# Antibody Fv design against ribosomal protein S15a

The target was S15a, a protein of the eukaryotic 40S ribosomal subunit. The site was an exposed loop together with the helix and strands beside it. Every structure and binding outcome here came from computation, not from experiment.

Target sequence: MVKVNILAECLKDLVNAEKMGKKQVLLRPVSKVVLKFLRIMQKNGYIGEFEVIDDHRSKKVVVELIGRINKCGVISPRYDVPLADFEKWTNNILPSRQFGNVVLTTTYGILTHEECRKRHTGGKILGFFY

Starting Fv: VH: QVQLQESGPGLVAPSQSLSITCTVSGFSLTYFAVNWVRQPPGKGLEWLGMILSDGDTNYNSALKSRLSISKDNSKSQVFLKMNSLHTDDTARYYCARLVIGIFDYWGQGTTLTVSS VL: DIVLTQSPASLSASVGETVTITCRASGNVFFLLAWYQQKQGKSPQLLVYYVSHLADGVPSRFSGSGSGTQYSLKINSLQPEDFGSYYCQHGLTVPLTFGGGTKLEIK

Predicted complex (target, then binder):
């Protein structure tokens, strides 16, 4: 039951481990969406290296924590967000205009709101981190 | 004008199945999600599930085994089906439009009584 | 699942009084918190959305506030037409649940 939303549980574990001051966290199970979300967080400097651990039943990921995560989480359902609405979402979720990321699924893949602006696309909201 | 209107059987025997139709006007089901919410007599609101613009569905986990939500975009209709009815399913059933976390328009609701 | 706990469950107040209804969430719901008014025998109507925005036609004596896990609906100068039930609701993650409701009685 609790694992119906794998991404939500992984992000909850991630932020809880950061709050506890841990240097790494084990996430399991993980999905392609989790790995893509982690890649985006890494690209934006919020986590360190992460390594997928081979398991004959399910994938696991060990994530290096660098103390930069304030909050992260999932929003569901994946609401449709046209490009014109990005400022509303960022103003209400993110702590300031210059900090944090809203993450969307798009026809180009999973992107941040800034990447969506560069590609001139809306998408479906997935979550956030800051 | 955005409108939603529910229609259903009114009275159903236990163990039977329920089918309620939500007919919408003033907006397209290809752009908006519709939710089902019920309210037993004298009690609060219970979210049942939704159907998204793309046809994907989400259900209340307690009722998931008995619920099915579908739609016909061309007829502007959303359907709620519930199997194996109990007297506890007696309630007023609403459909409501979802816009980014809120239910901005509601139908008037239709009452279902489950009685032997 | 995020659980919304409303208090009080019922409230009696006189016309002209100011009342406050609270909604506590078991997790952060950010801006995705709404309030609905339901008058006897009617369907719910959107009252406040995104914590503090009044729906169209809602008098300014209503106001919403809060952040994180604590939210409030305040009704200044209570009017006879404010009688009914009030529900909070979150839109952060499915299931999109409601609080247990608050019945407001004028007397």
């Amino acid at each position: 039951m609790v694992k119906v939303n794998i991404l939500a549980e992984c992000l909850k574990d991630l932020v809880n481990a950061e709050k506890m001051g841990k240097k790494q966290v084990l996430l399991r199970p993980v999905s392609k969406v989790v790995l893509k979300f982690l890649r985006i967080m890494q690209k934006n400097g919020y986590i360190g290296e992460f390594e997928v651990i081979d398991d004959h039943r399910s994938k696991k990921v060990v994530v290096e924590l660098i103390g930069r995560i304030n909050k992260c989480g999932v929003i569901s359902p994946r609401y449709d967000v046209p490009l014109a609405d990005f400022e509303k979402w960022t103003n209400n979720i993110l702590p300031s205009r210059q900090f944090g990321n809203v993450v969307l699924t798009t026809t180009y893949g999973i992107l941040t709101h800034e990447e969506c602006r560069k590609r001139h696309t809306g998408g479906k909201i997935l979550g956030f981190f800051y | 004008q955005v409108q939603l209107q529910e229609s259903g059987p009114g009275l159903v025997a236990p163990s039977q199945s329920l089918s309620i139709t939500c007919t919408v006007s003033g907006f397209s089901l290809t752009y908006f999600a519709v939710n089902w919410v019920r309210q037993p007599p004298g009690k609060g609101l219970e979210w049942l599930g939704m159907i998204l613009s793309d046809g994907d569905t989400n259900y209340n986990s307690a009722l998931k085994s008995r619920l099915s939500i579908s739609k016909d975009n061309s007829k502007s209709q959303v359907f709620l089906k519930m199997n194996s009815l109990h007297t506890d399913d007696t309630a007023r059933y609403y459909c409501a439009r979802l816009v980014i976390g809120i239910f901005d328009y509601w139908g008037q609701g239709t009452t279902l009584t489950v009685s032997s | 699942d995020i659980v919304l706990t409303q208090s009080p469950a019922s409230l009696s107040a006189s016309v002209g009084e100011t009342v406050t209804i609270t909604c506590r969430a078991s997790g952060n719901v950010f801006f995705l918190l709404a309030w609905y008014q339901q008058k006897q025998g009617k369907s719910p109507q959107l009252l406040v959305y995104y914590v503090s925005h009044l729906a169209d036609g809602v008098p300014s004596r209503f106001s919403g506030s809060g952040s994180g896990t604590q939210y409030s609906l305040k009704i200044n100068s209570l009017q006879p037409e404010d009688f009914g039930s009030y529900y909070c609701q979150h839109g952060l993650t499915v299931p999109l649940t409601f609080g247990g409701g608050t019945k407001l009685e004028i007397k």

Binder residues are marked heavy or light, and all others belong to the target. Numbering is sequential along each chain, not by an antibody scheme.

In the starting model, heavy Met50, heavy Leu52 and light Leu96 gathered around loop residue Pro77, and heavy Leu98 rested on Tyr79. Heavy Ile100 and light Phe31 met the helix at Trp89. On the strands, light Phe30 covered Phe128 and heavy Asp54 formed a salt bridge with Lys124. Each step modified the incumbent, the best design up to that point, and was compared with it.

Step 1. With heavy Ser53Ala, heavy Gly101Ala and light Leu32Gln, the binder was predicted to grip the target far more loosely than the incumbent. The backbone of heavy Gly101, in CDR-H3, had hydrogen bonded to Tyr79, while heavy Ser53 had grazed Asp80 and light Leu32 had grazed Ile75. The variant could not be placed reliably. A methyl group crowding Tyr79 or a polar amide beside Ile75 may have been responsible, and the starting design stayed.

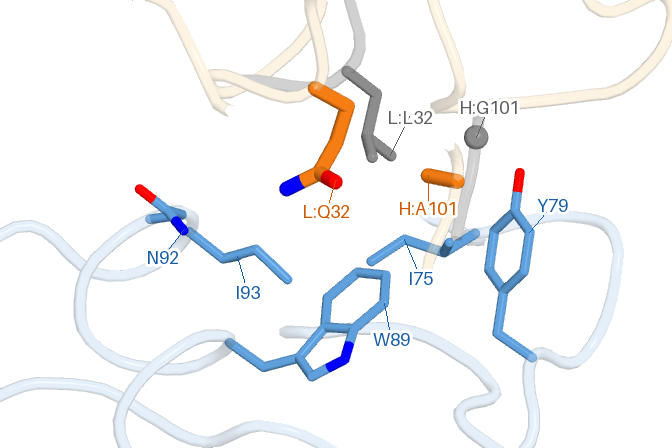
Light Leu32Gln and heavy Gly101Ala near target Ile75, Tyr79 and Trp89, with old side chains in gray, new ones in orange and target residues in blue. Only one of the repeated predictions is pictured each time, with dashes for its possible hydrogen bonds; a bond that most other predictions lack is treated as absent in the text.

Step 2. Heavy Leu52Phe with heavy Ser53Gly weakened the predicted interaction. These CDR-H2 neighbours had faced Pro77 and Asp80, respectively. The pair added a rigid ring and a more flexible backbone, but with no dependable model of the complex, the cause remained open. Neither was kept.

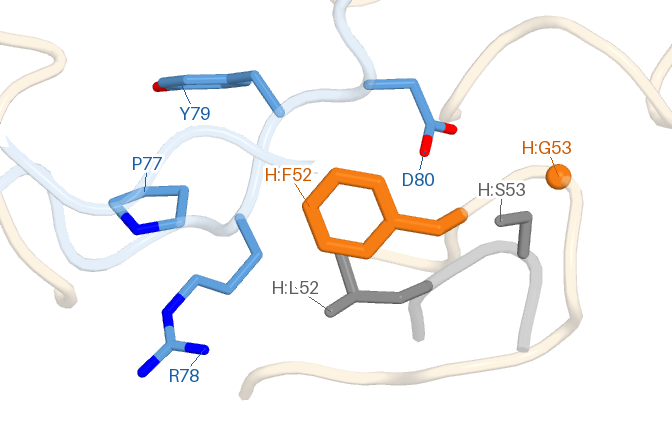
Heavy Leu52Phe and heavy Ser53Gly beside target Pro77, Arg78, Tyr79 and Asp80.

Step 3. Light Phe31Met with light Leu32Val was expected to impair binding severely. In CDR-L1, light Phe31 had lain against Trp89, Asn92 and Ile93, and light Leu32 had only just reached Ile75. Again no trustworthy placement emerged. Shrinking adjacent hydrophobic side chains may have left too little contact, and the pair was dropped.

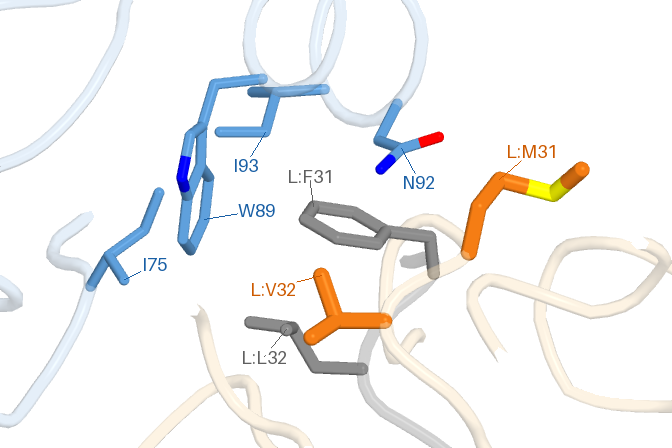
Light Phe31Met and light Leu32Val near target Ile75, Trp89, Asn92 and Ile93.

Step 4. Once heavy Ala33Gln, heavy Leu98Ile and light Phe30Tyr were made, the modelled grip was tighter. Heavy Ala33 in CDR-H1 had made no lasting contact, whereas the longer glutamine hydrogen bonded to the backbone of Asp80. Heavy Ile98 stayed on Tyr79, and light Tyr30 added Lys71 to its contact with Phe128. The binder also shifted: heavy Val99 met Trp89 and heavy Ile100 met Val81, while light Phe31 left Trp89 and Asn92, and light Gly91 lost its hydrogen bond to Tyr79. No single substitution could be credited, and all three entered the incumbent.

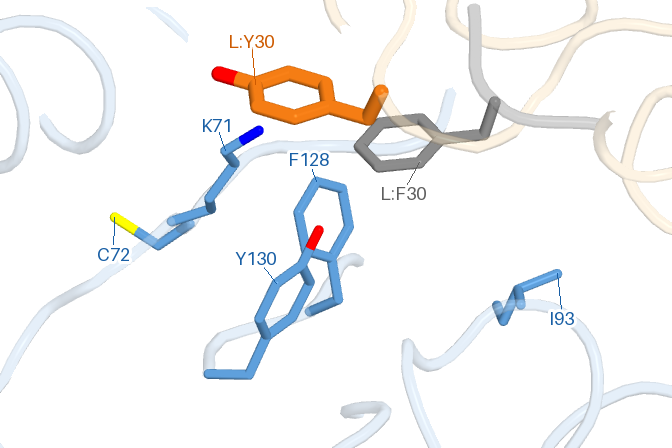
Light Phe30Tyr with target Lys71, Phe128 and Tyr130.

Step 5. Heavy Phe32Tyr with heavy Ile102Val strengthened the predicted interaction. The ring at heavy 32 lay on Pro82 before and after, a common pairing of aromatic and proline, and heavy 102 made no stable contact in either form. Elsewhere, light Tyr49 gained a hydrogen bond to Asn92 and light Phe31 settled against Ile93 and Phe128, while heavy Ile100 left Trp89. The benefit may therefore have been indirect. Both were carried forward.

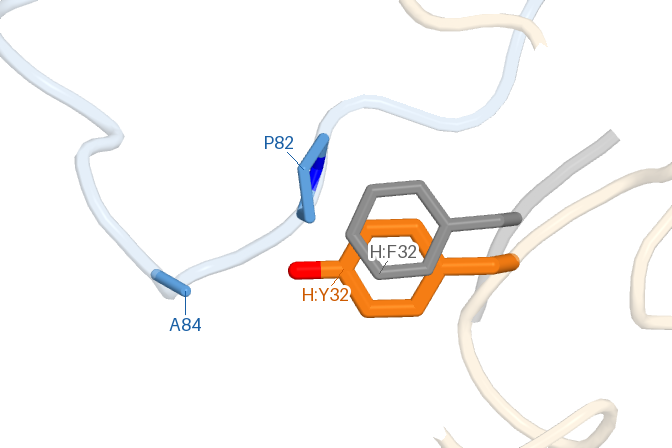
Heavy Phe32Tyr next to target Pro82 and Ala84.

Step 6. Heavy Ile98Arg with light Tyr30Pro was computed to impair binding greatly. The binder adopted a different orientation, in which heavy Arg98 formed a salt bridge with Glu51 instead of resting on Tyr79. Light Pro30 retained neither of the tyrosine's contacts, with Lys71 and Phe128. The new charge pair apparently could not replace the lost packing, and the incumbent stood.

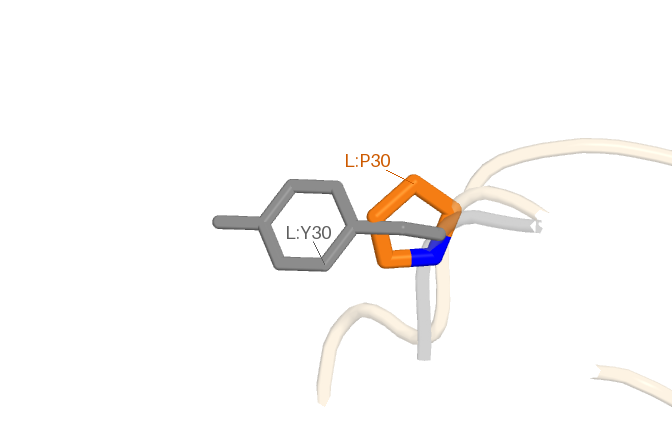
Light Tyr30Pro, with the old binder laid onto the new pose and no target residue close enough to be drawn.

Step 7. With heavy Tyr31Val and heavy Gln33Gly, the predicted grip was about as tight as the incumbent's. Heavy Tyr31 had only brushed Asp80, and the valine leaned on Pro82. Glycine at heavy 33 gave up the glutamine's contact with Tyr79 and its hydrogen bond to Asp80. Heavy Asn58 reached Pro77 and heavy Ile100 regained Trp89, though light Tyr49 lost it. Gains and losses may have cancelled, and the incumbent was retained.

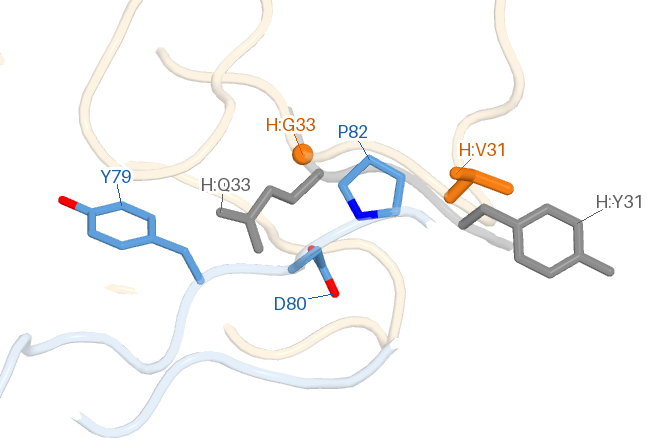
Heavy Tyr31Val and heavy Gln33Gly beside target Tyr79, Asp80 and Pro82.

Step 8. Heavy Leu52Tyr with light Phe31Met strengthened the modelled interaction. Heavy Leu52 had by now only skimmed Arg78 and Asp80, whereas the tyrosine lay against Arg78, whose long, flat-ended side chain suits an aromatic partner. Light Met31 kept Ile93 but gave up Ile75 and Phe128. Heavy Ile100 returned to Trp89, and heavy Met50 left Pro77. Both substitutions joined the incumbent. Methionine's acceptance here suggested that the trouble in step 3 lay with light Leu32Val or with the earlier background.

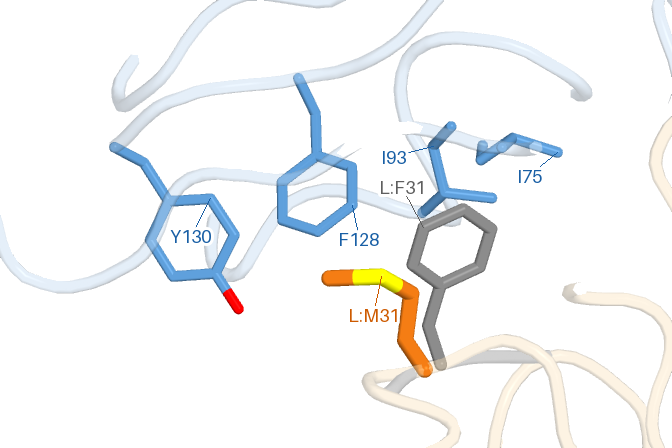
Light Phe31Met among target Ile75, Ile93, Phe128 and Tyr130.

Step 9. Heavy Asp54Gly with light Tyr30Asp made little difference to predicted binding. The glycine removed the salt bridge to Lys124, while light Asp30 formed one with Lys71 and stayed against Phe128. Heavy Met50 also picked up Tyr79. One charge pair may have replaced the other, or neither mattered much. The incumbent stayed.

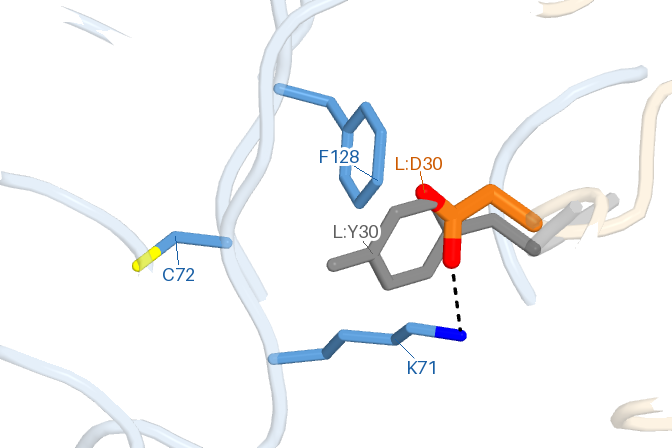
Light Tyr30Asp with target Lys71, Cys72 and Phe128.

Step 10. After light Tyr49Trp and light Val94Arg, the binder was expected to hold the target more loosely. At framework position light 49, tryptophan kept Trp89 and Asn92 and reached Lys88, but lost the tyrosine's hydrogen bond to Asn92. Light His53 also lost its bond to the Asn92 backbone. In CDR-L3, light Arg94 stayed on Pro77 and added a backbone hydrogen bond to Ser76, and the heavy chain gained contacts with Asp85. The bonds around Asn92 may have been worth more than these additions. The pair was discarded.

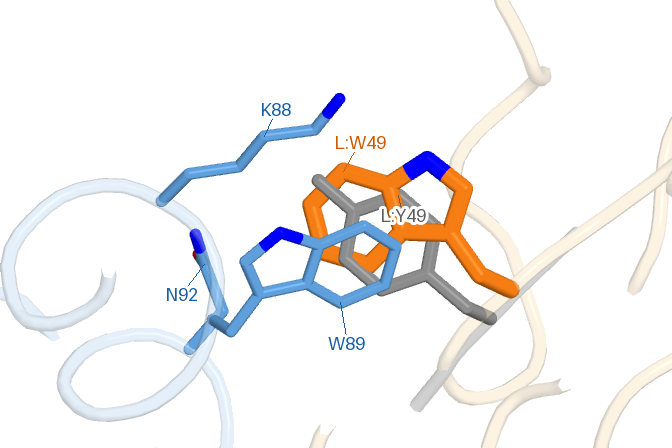
Light Tyr49Trp against target Lys88, Trp89 and Asn92.

Step 11. Heavy Tyr52Leu with heavy Ser53Arg weakened the computed interaction. The leucine sat on Pro77 instead of Arg78. Heavy Ser53 had hydrogen bonded to Asp80 through both backbone and side chain, and the arginine kept the backbone bond and made a salt bridge. However, heavy Asp54 came close to the like-charged Asp80, and the light chain lost contacts with Ile75, Tyr79 and Asn92. These costs seemed to outweigh the salt bridge, and neither substitution was kept.

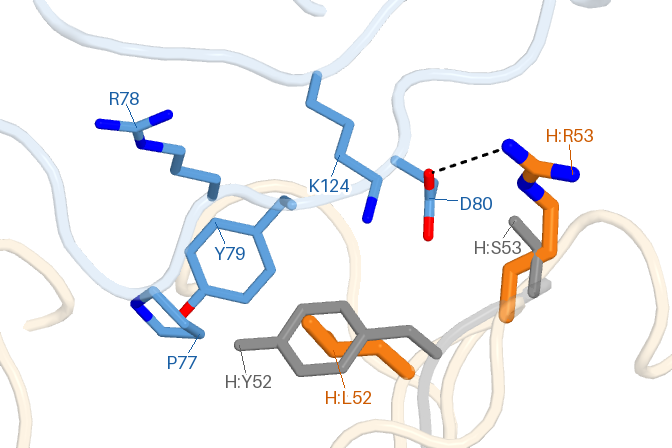
Heavy Tyr52Leu and heavy Ser53Arg near target Pro77, Arg78, Asp80 and Lys124.

Step 12. Light Tyr50Met with light Leu92Phe was predicted to impair binding sharply. In CDR-L2, methionine kept Asn92 and Ile93 but lost the tyrosine's contact with Trp89. Light Phe92 preserved the leucine's contact with Ile75 and its backbone hydrogen bond with Ser76. In CDR-H3, heavy Val99 left Trp89, and heavy Ile100 exchanged Val81 and Ile125 for Lys88. Poorer hydrophobic coverage around Trp89 was a plausible cause, and the incumbent held.

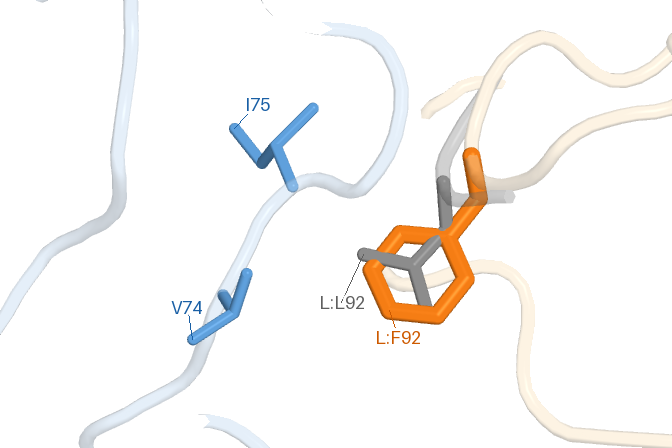
Light Leu92Phe beside target Val74 and Ile75.

Step 13. With heavy Ser53Arg and heavy Gly101Tyr, the predicted grip became far looser. The serine had bonded to Asp80 and the glycine had lain just within reach of Tyr79, but the variant had no reliable placement. Since heavy Arg53 had still allowed a defined complex in step 11, crowding by the new tyrosine was the likelier explanation. Both were dropped.

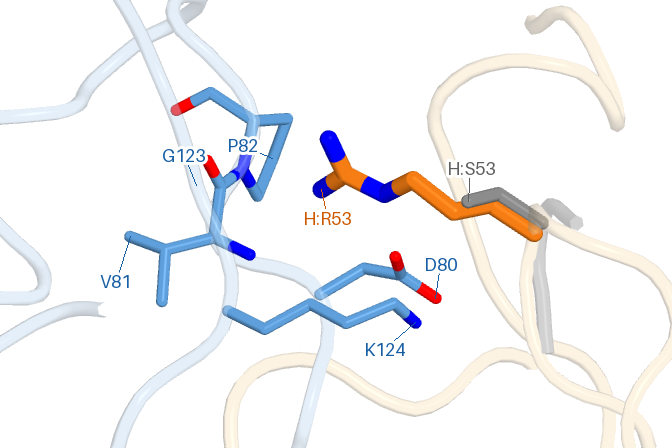
Heavy Ser53Arg near target Asp80, Val81 and Lys124, with the variant laid onto the earlier design's pose.

Step 14. Heavy Tyr52Leu, heavy Val99Ile and light Tyr30Leu together weakened the predicted interaction. Heavy Ile99 remained on Trp89 and light Leu30 on Phe128. Heavy Leu52, however, made only glancing contact with Arg78, Asp80 and Lys124, although heavy Met50 regained Pro77. As in step 11, this pointed to the lost ring against Arg78 without isolating it. The incumbent was unchanged.

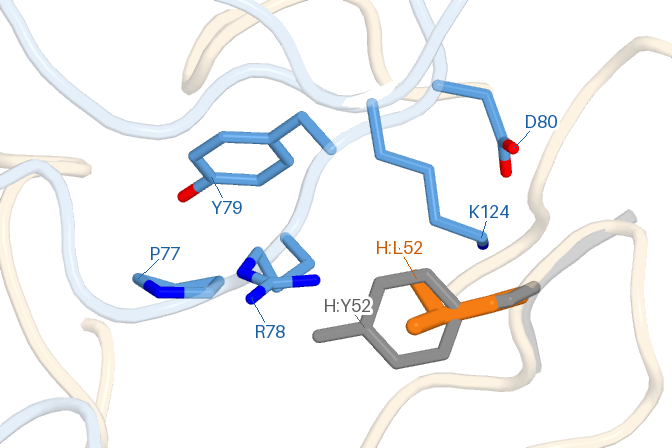
Heavy Tyr52Leu near target Pro77, Arg78, Asp80 and Lys124.

Step 15. Heavy Tyr32His with heavy Ile98Phe was expected to impair binding heavily. The original residues had rested on Pro82 and Tyr79, respectively, and the new complex could not be modelled with confidence. Histidine may have offered the proline too small and polar a face, or phenylalanine may not have fitted beside Tyr79. Neither was adopted.

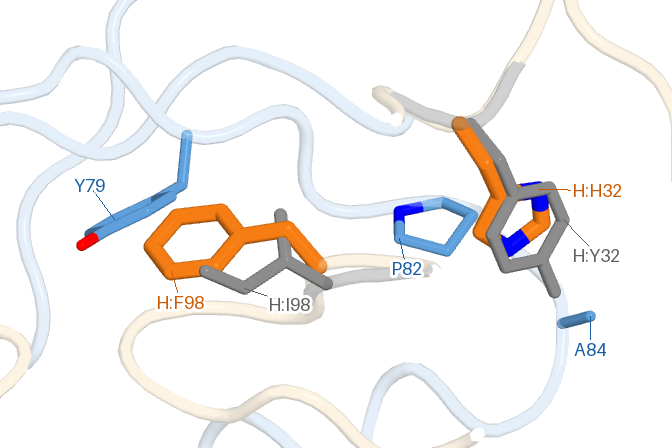
Heavy Tyr32His and heavy Ile98Phe near target Tyr79, Pro82 and Ala84, with the variant laid onto the earlier design's pose.

The best design overall came from step 8. It carried heavy Phe32Tyr, Ala33Gln, Leu52Tyr, Leu98Ile and Ile102Val, plus light Phe30Tyr and Phe31Met. It was predicted to bind far better than the start, with a confidently modelled interface.

Final Fv: VH: QVQLQESGPGLVAPSQSLSITCTVSGFSLTYYQVNWVRQPPGKGLEWLGMIYSDGDTNYNSALKSRLSISKDNSKSQVFLKMNSLHTDDTARYYCARIVIGVFDYWGQGTTLTVSS VL: DIVLTQSPASLSASVGETVTITCRASGNVYMLLAWYQQKQGKSPQLLVYYVSHLADGVPSRFSGSGSGTQYSLKINSLQPEDFGSYYCQHGLTVPLTFGGGTKLEIK

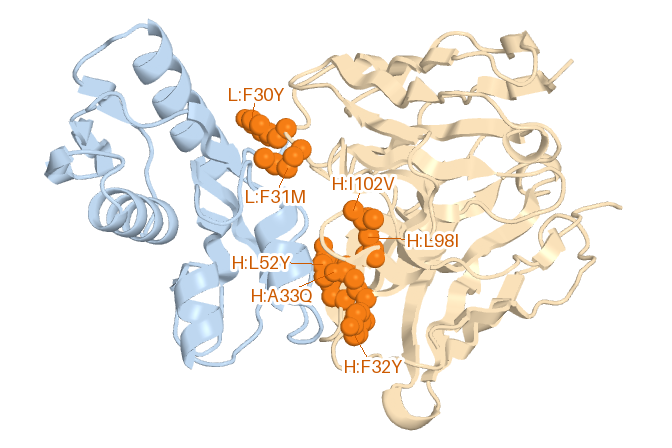
The whole final complex, with the target in pale blue, the binder in pale orange and side chains that differ from the start as orange spheres.

Because substitutions came in groups, the preferences at each position were inferences. Along the target loop, the predictions favored tyrosine at heavy 32 on Pro82, tyrosine at heavy 52 on Arg78, a branched aliphatic residue at heavy 98 on Tyr79, and serine at heavy 53 bonding to Asp80. On the helix, they favored hydrophobic heavy 99 and 100 against Trp89, with tyrosines at light 49 and 50 covering Trp89 and Asn92. Leucines at light 32 and 92 suited Ile75. Heavy 31, 33 and 54 and light 30 appeared more forgiving, provided the last still reached Phe128.

The predictions argued against a side chain at heavy 101, a charged or aromatic residue at heavy 98, proline at light 30, and a smaller or polar residue at light 32. They also disfavored giving up hydrogen bonds to Asn92 for extra bulk, or established packing for a new salt bridge.